# Fitting a minibinder to a Bacillus RNase A-like domain

An arginine on a target loop stands out at this site, surrounded in the starting model by serine, glutamate, aspartate and alanine side chains from the binder. The target is an RNase A-like domain-containing protein from Bacillus, possibly just one domain of it, and the binder is a helical miniprotein of 74 residues.

Target sequence: VPGGGLGAHEARGGHLLERHVGKTDEELLQRLESDTRITGASTFTDRATAENIANNVLNNPRNQELIQNWLNNSRNNRPLALPYSGNEIIGRGIQRGSTTIEEMTNAKIILKKDANGKFILTGYPN

Starting binder: MIDFSGLSDAEVRRFRRLAREVRRQAGSRSRKARRDAVDRLAFFLIEKSSDVLEQVFGPRRADRYADYYADNQR

This is the structural model for those sequences.
Amino acid sequence: VPGGGLGAHEARGGHLLERHVGKTDEELLQRLESDTRITGASTFTDRATAENIANNVLNNPRNQELIQNWLNNSRNNRPLALPYSGNEIIGRGIQRGSTTIEEMTNAKIILKKDANGKFILTGYPN
Amino acid sequence: MIDFSGLSDAEVRRFRRLAREVRRQAGSRSRKARRDAVDRLAFFLIEKSSDVLEQVFGPRRADRYADYYADNQR
């Protein structure tokens, strides 16, 4: 993963590994109950899966163009959301209002920028 | 009139459900219920489209929600 791996992004303030890797069904449900503002809770199957998805998203040439444009726009300090679409199960999750944990093939990687450049703020299957 | 360029039909449907919930909760006596509905809409839009976020909330509120999201993100 560009930027020194997911652990390096986490050390800068990201929460992908903490919140979205290897979570149990009970942990997902507990998160929905405790944080009434989120519309879902989901997890990548394991760290290797999360790293593969983040690597794919950050090395995608179209995403690299979007990232560069976002970095060059000094007036835009909002997070940048980058989608991933695939055909294989990469995780699972639950939407608020549902009783069913669902298998997921898509994901989102969300970047934040600061004075030192960009880092992965969070990411999750969806 | 909101410009939904770049959102899928499913994403627009999800936006409309979240927006309906904001309107439904607007009459609630519970400040938390009203706030939670707006936060859910704002967090969804931050993750999908900065442009739609700005159209819904205006530029200053959009920036405030982006900062709030960064501290409280999914």
């Amino acid at each position: 993963v560009p930027g020194g791996g997911l652990g390096a992004h986490e050390a800068r303030g990201g929460h992908l590994l903490e919140r979205h890797v290897g979570k149990t069904d009970e942990e997902l449900l507990q998160r929905l109950e405790s944080d009434t503002r989120i519309t879902g809770a989901s997890t990548f199957t394991d760290r290797a899966t999360a790293e593969n998805i983040a690597n794919n998203v950050l090395n995608n040439p179209r995403n690299q163009e979007l990232i560069q444009n976002w970095l060059n726009n000094s007036r835009n300090n909002r997070p940048l959301a980058l989608p991933y679409s695939g055909n294989e199960i990469i995780g699972r999750g639950i939407q608020r209002g549902s009783t069913t944990i669902e298998e997921m093939t898509n994901a989102k990687i969300i970047l934040k920028k600061d004075a030192n450049g960009k880092f992965i703020l969070t990411g999750y299957p969806n | 009139m909101i410009d939904f360029s770049g959102l899928s039909d499913a994403e627009v449907r999800r936006f409309r459900r979240l927006a309906r919930e904001v309107r439904r909760q607007a009459g609630s006596r519970s400040r938390k219920a009203r706030r939670d509905a707006v936060d859910r809409l704002a967090f969804f839009l931050i993750e999908k489209s900065s442009d739609v976020l700005e159209q819904v909330f205006g530029p200053r509120r959009a920036d405030r929600y982006a900062d709030y999201y960064a501290d409280n993100q999914r």

All structures, and all verdicts on whether an edit strengthens, weakens or maintains binding, are computed rather than measured. Each mutant carries one edit to the binder and is compared with the parent, the best design so far.

## Helix 2 and the target loop around Thr36

Binder Arg40 hydrogen-bonds to the backbone of target Thr36 and lies against Arg37 and Thr39, close to the like charge of Arg96. What does Arg40→Gln do?

Result: The mutant ranks worse and cannot be placed reliably on the target. Arginine's reach probably matters more than any repulsion it suffers.

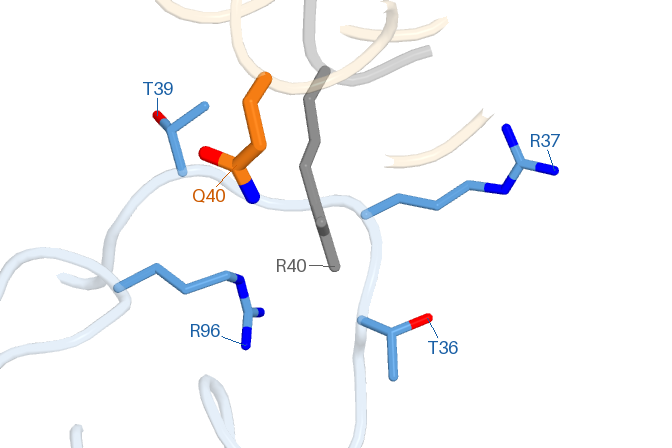
Arg40→Gln beside target Thr36, Arg37, Thr39 and Arg96, with the old side chain gray, the new one orange and target residues blue. Only one of the repeated predictions is pictured each time, with dashes for its possible hydrogen bonds; the text counts only contacts that most of the models share.

What about Arg40→Glu, which reverses the charge near target Arg96?

Result: It is expected to be a far weaker binder, and no dependable pose emerges. Glutamate cannot donate a hydrogen bond to the target backbone, and its charge apparently does not compensate.

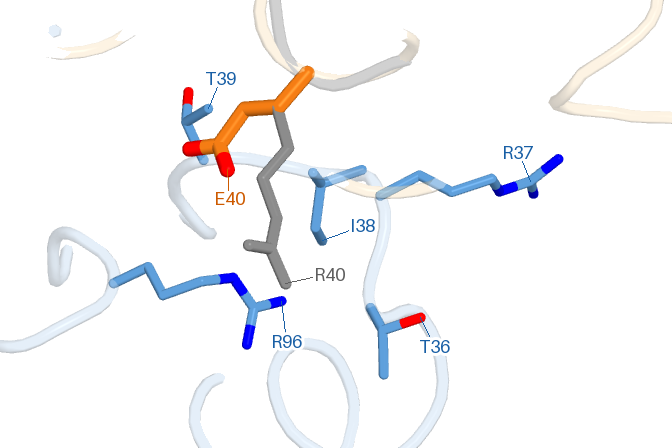
Arg40→Glu laid onto the parent's pose, with target Thr36 to Thr39 and Arg96.

## Helix 4 and the tail

Binder Ala62 only grazes target Arg78. How does Ala62→Ile fare?

Result: It scores below the parent, with no trustworthy pose to inspect. The position may have little room beyond a methyl group.

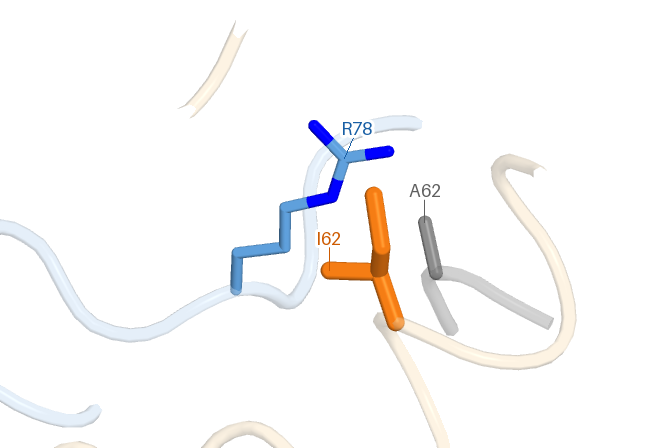
Ala62→Ile beside target Arg78.

In the binder's tail, Gln73 hydrogen-bonds to target His15, touches Leu121 and bonds through its backbone to Arg19. What follows from Gln73→Pro?

Result: The mutant is predicted to bind far more tightly and becomes the parent. Proline gives up the His15 hydrogen bond but rests against target His15, Leu121 and Thr122, while its backbone bonds to Arg19 and Arg31. Its ring plausibly holds the tail in a shape that fits, outweighing contacts lost by binder Tyr68 and Tyr69.

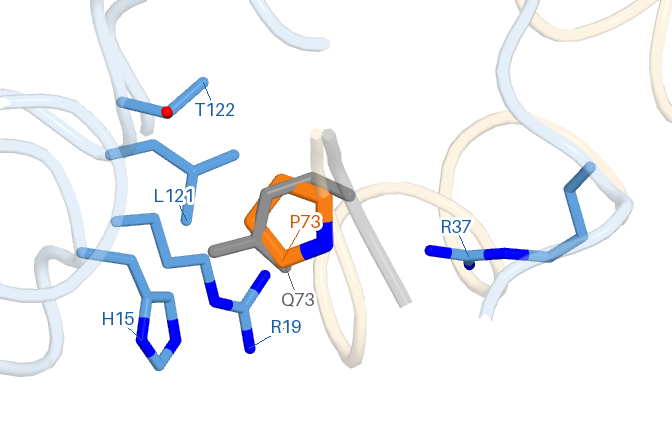
Gln73→Pro among target His15, Arg19, Arg37, Leu121 and Thr122.

## Around target Arg37 and Arg78

Binder Phe43, on helix 2, leans on target Arg37. How does Phe43→Trp compare?

Result: The edit is predicted to be damaging. Tryptophan still meets Arg37, but binder Tyr68 no longer does, and backbone hydrogen bonds from the binder to target Lys108 and Arg78 disappear. The larger ring may nudge its neighbors out of place.

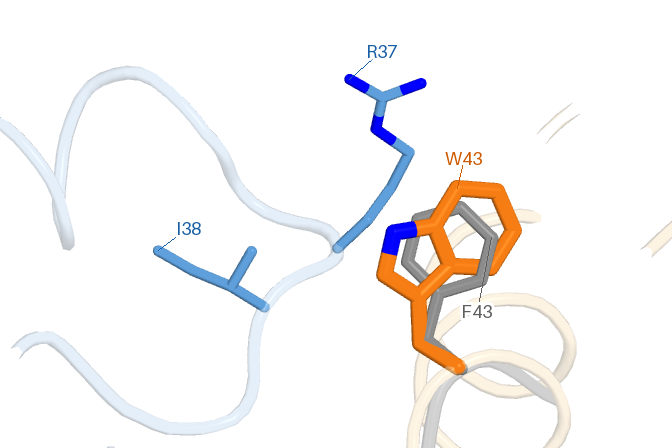
Phe43→Trp beside target Arg37 and Ile38.

Binder Ser50, on helix 3, hydrogen-bonds to target Arg78. What happens with Ser50→Tyr?

Result: It ranks far worse, and its placement is uncertain. Tyrosine also has a hydroxyl, but probably holds it too far out to replace serine's.

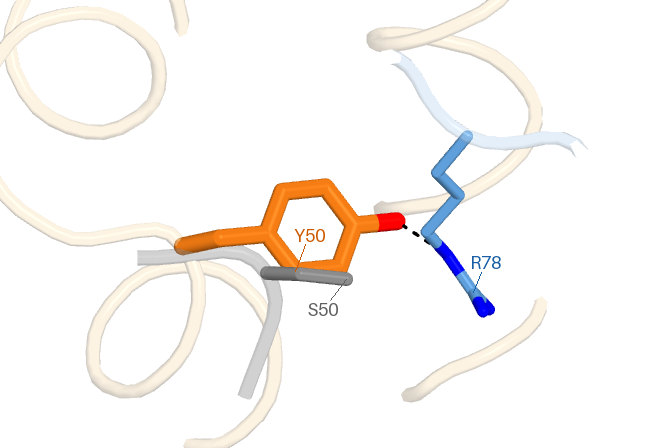
Ser50→Tyr beside target Arg78.

Binder Arg40 still bonds to the backbone of target Thr36 and now touches Arg96 as well as Arg37 and Thr39. Where does Arg40→Asn rank?

Result: It scores far below the parent, without a reliable pose. Neutral and acidic replacements have both fallen short, suggesting a need for arginine's long, hydrogen-bond-donating side chain.

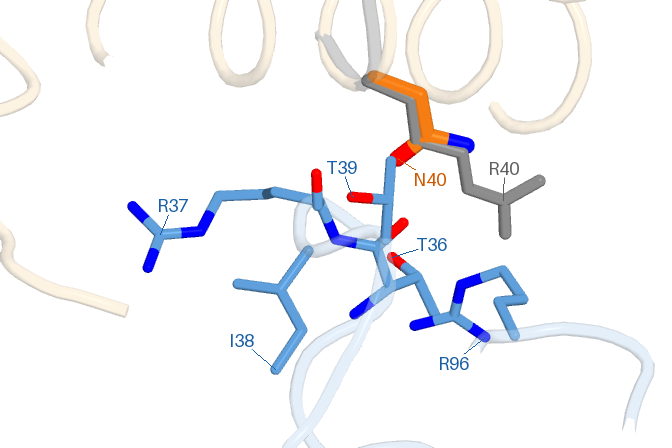
Arg40→Asn laid onto the parent's pose, with target Thr36 to Thr39 and Arg96.

Binder Asp63, on helix 4, forms a salt bridge with target Arg78. What is the effect of Asp63→Gln?

Result: The mutant is predicted to bind far more weakly. Glutamine offers Arg78 a neutral hydrogen bond, and the backbone of binder Pro59 lets go of that arginine. Charge pairing seems important here, since a new salt bridge from binder Asp71 to target Lys112 does not make up the loss.

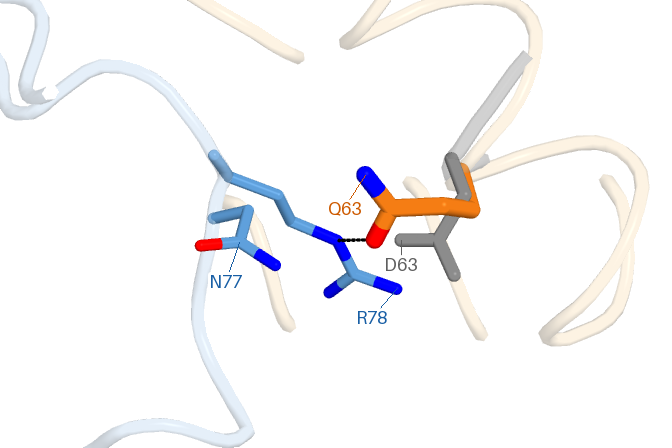
Asp63→Gln beside target Asn77 and Arg78.

Binder Asp39, on helix 2, touches target Arg37 without forming a salt bridge. How does Asp39→Phe fare?

Result: It is expected to be a stronger binder and is carried forward. Phenylalanine lies against Arg37, binder Tyr68 regains its hydrogen bond to that residue, and binder Phe43 reaches target Ile38. An aromatic face may suit the flat, cationic end of arginine better than an unpaired carboxylate does.

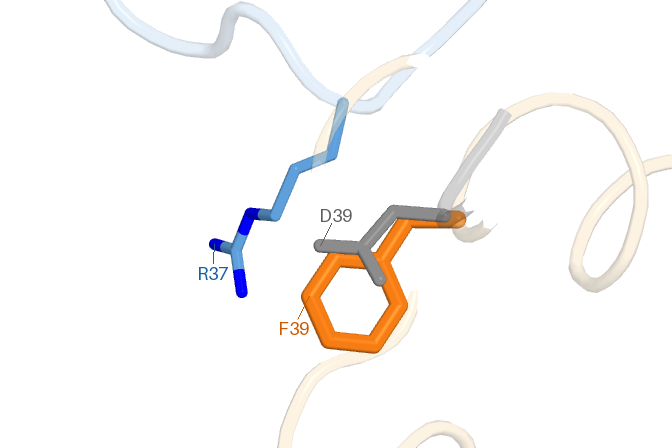
Asp39→Phe beside target Arg37.

## Along helix 4 into the tail

Binder Ala70 sits against target Lys112. What does Ala70→Tyr do?

Result: The mutant ranks worse. Tyrosine reaches target Pro79, Ile110, Thr122 and Tyr124, and its backbone bonds to His15, but the whole binder shifts. Binder Lys32 and Asp36 lose their hydrogen bonds to target Thr36, so the local gain probably comes at a distant cost.

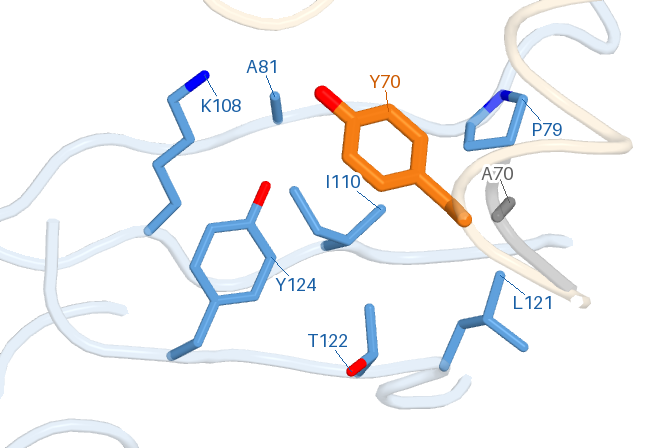
Ala70→Tyr with the old binder laid onto the new pose, near target Pro79, Ile110, Thr122 and Tyr124.

Binder Asn72 now makes only glancing contact with target Arg37. How does Asn72→Ser compare?

Result: The edit is predicted to be very damaging. Serine merely brushes target His15, Arg19 and Arg37, and binder Arg74 stops resting on target His20, but other contacts form. These changes do not explain so large a drop.

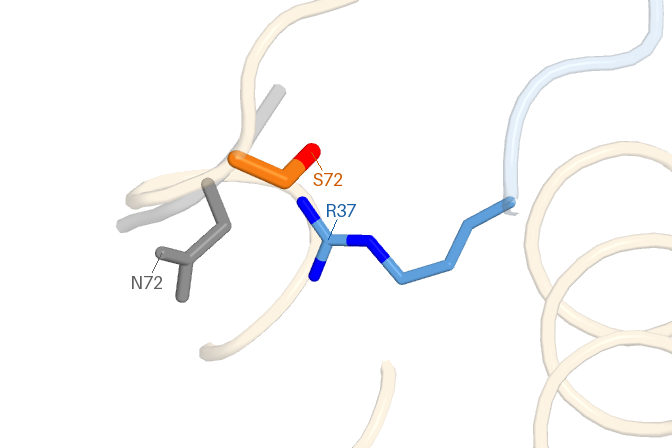
Asn72→Ser beside target Arg37.

Binder Ala66 is tucked against target Arg78. What follows from Ala66→Tyr?

Result: It scores far below the parent. The ring touches target Arg78 and Pro79, while binder Ser50 loses its bond to the former and Ile46 its contact with the latter. Crowding is a likely cause.

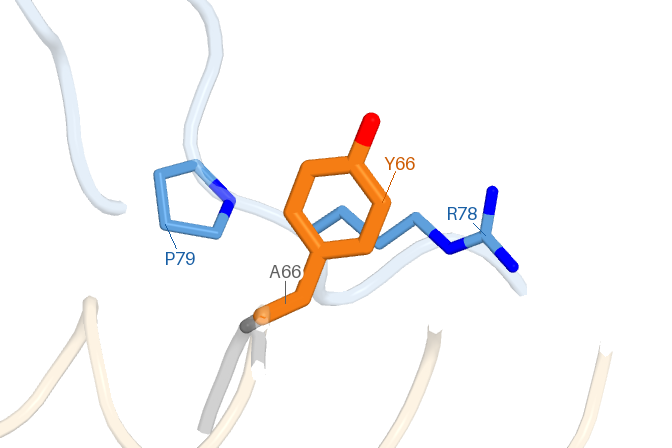
Ala66→Tyr beside target Arg78 and Pro79.

## The target loops bearing Thr39, Arg78 and His15

Binder Leu18, on helix 1, scarcely reaches target Thr39. What happens with Leu18→Phe?

Result: The edit is predicted to be tolerated, ranking about level, and the parent stays. The ring settles on Thr39 as binder Arg40 loses touch with it, so gains and losses may cancel.

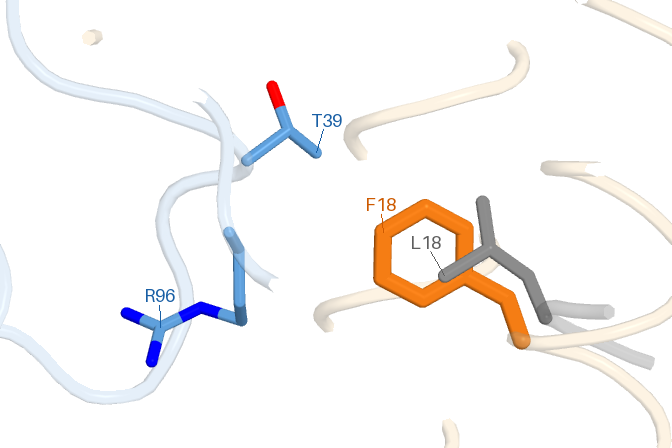
Leu18→Phe beside target Thr39 and Arg96.

Binder Ala62 remains at the fringe of target Arg78. Where does Ala62→Met rank?

Result: It ranks far worse. Methionine contacts Arg78, but binder Glu54 loses its salt bridge there. Even a flexible side chain seems to disturb the polar partners of this arginine.

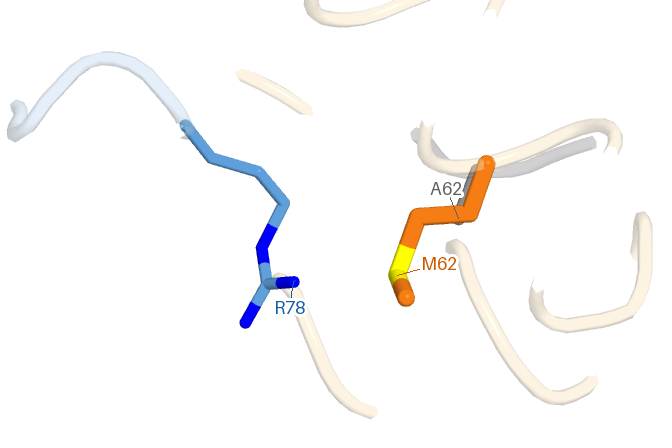
Ala62→Met beside target Arg78.

Binder Pro73 rests on target His15, Leu121 and Thr122, with its backbone bonded to Arg19. What is the effect of Pro73→His?

Result: The mutant is expected to be a far weaker binder. Histidine keeps most of these contacts but loses Leu121, and binder Arg74 no longer lies against target His20. This fits the idea that proline shapes the tail.

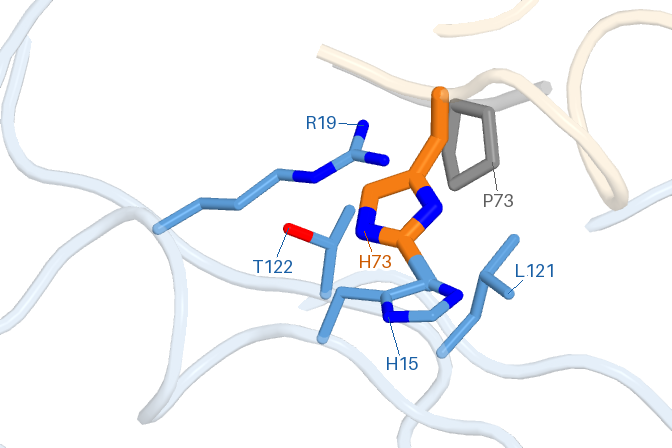
Pro73→His among target His15, Arg19, Leu121 and Thr122.

Binder Leu18 still only skims target Thr39. How does Leu18→Arg fare?

Result: It is predicted to bind far more weakly, despite a new hydrogen bond to Thr39. Binder Arg40 loses contact with target Arg96. Extra positive charge may be unwelcome near these arginines, where nonpolar leucine and phenylalanine both serve.

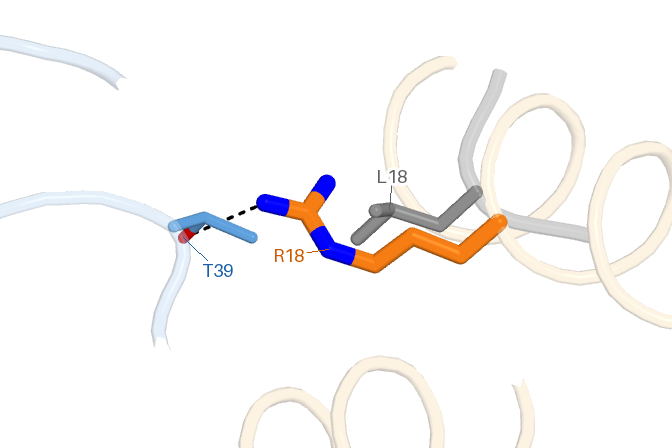
Leu18→Arg beside target Thr39.

## The target's Lys108–Lys112 strand and Arg78 loop

Binder Lys48, on helix 2, lightly touches target Lys108. What does Lys48→Asn do?

Result: The edit is predicted to be advantageous and is kept. Asparagine hydrogen-bonds to Lys108, and binder Leu18 closes on target Thr39. The benefit probably comes from replacing a like charge with a hydrogen-bond acceptor.

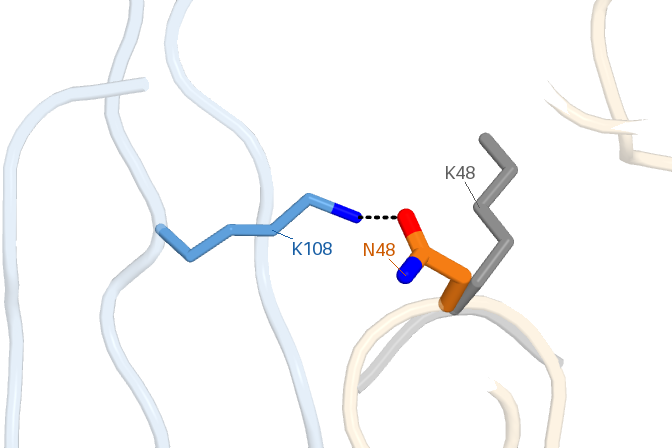
Lys48→Asn beside target Lys108.

Binder Ala62 is still just within reach of target Arg78. How does the polar edit Ala62→Asn compare?

Result: It scores below the parent. Asparagine presses on Arg78, and binder Ser50 loses its hydrogen bond there. Branched, flexible and polar replacements all trail alanine, which points to size as the problem.

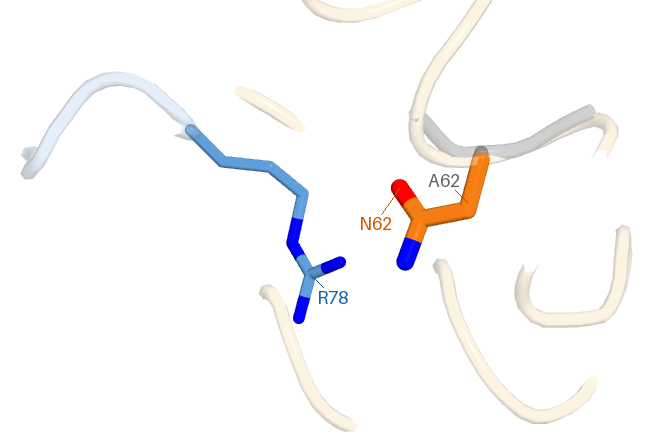
Ala62→Asn beside target Arg78.

Binder Ala70 continues to touch target Lys112. What follows from Ala70→Phe?

Result: The mutant ranks about the same, so alanine stays. The ring adds contacts with target Arg78, Pro79 and Leu121, perhaps offset by losses such as the bond from binder Tyr68 to target Arg37. Bulk alone therefore seems not to explain the tyrosine result.

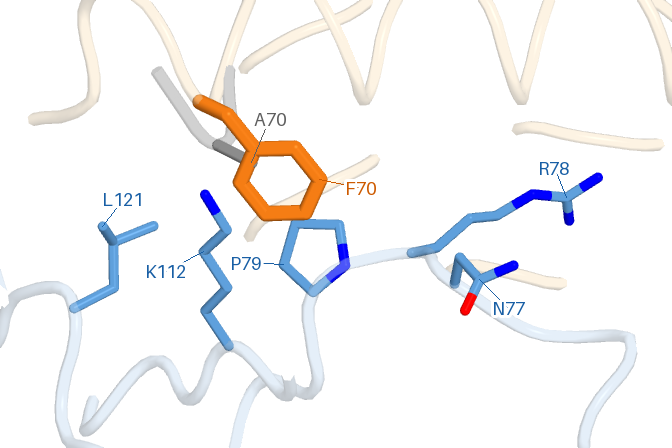
Ala70→Phe among target Arg78, Pro79, Lys112 and Leu121.

## The whole interface

The best design combines Asp39→Phe, Lys48→Asn and Gln73→Pro. It ranks far better than the start, and its interface is modelled with confidence.

Final binder: MIDFSGLSDAEVRRFRRLAREVRRQAGSRSRKARRDAVFRLAFFLIENSSDVLEQVFGPRRADRYADYYADNPR

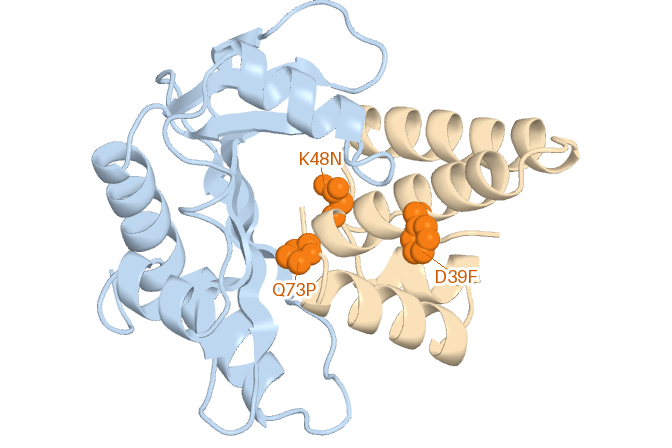
The final complex, with the target pale blue, the binder pale orange and side chains that differ from the start as orange spheres.

The predictions favor different treatment for the target's two central arginines. Arg78 suits polar partners, namely acidic binder Asp63 and Glu54 and compact Ser50, with alanines at 62 and 66 leaving room. Arg37 suits the aromatic rings of binder Phe39, Phe43 and Tyr68, with Arg40 reaching the adjacent target backbone. In the tail, the favored arrangement puts Pro73 against target His15, Leu121 and Thr122, flanked by binder Asn72 and the extensively bonded Arg74. A neutral acceptor is preferred at binder position 48, facing target Lys108, and a nonpolar side chain at 18.

In the binder, the predictions argue against shortening Arg40 or Asn72, neutralizing Asp63, replacing Pro73, placing arginine at 18 or tyrosine at 70, and enlarging 43, 50, 62 or 66. A larger side chain often gains contacts of its own while costing its neighbors theirs.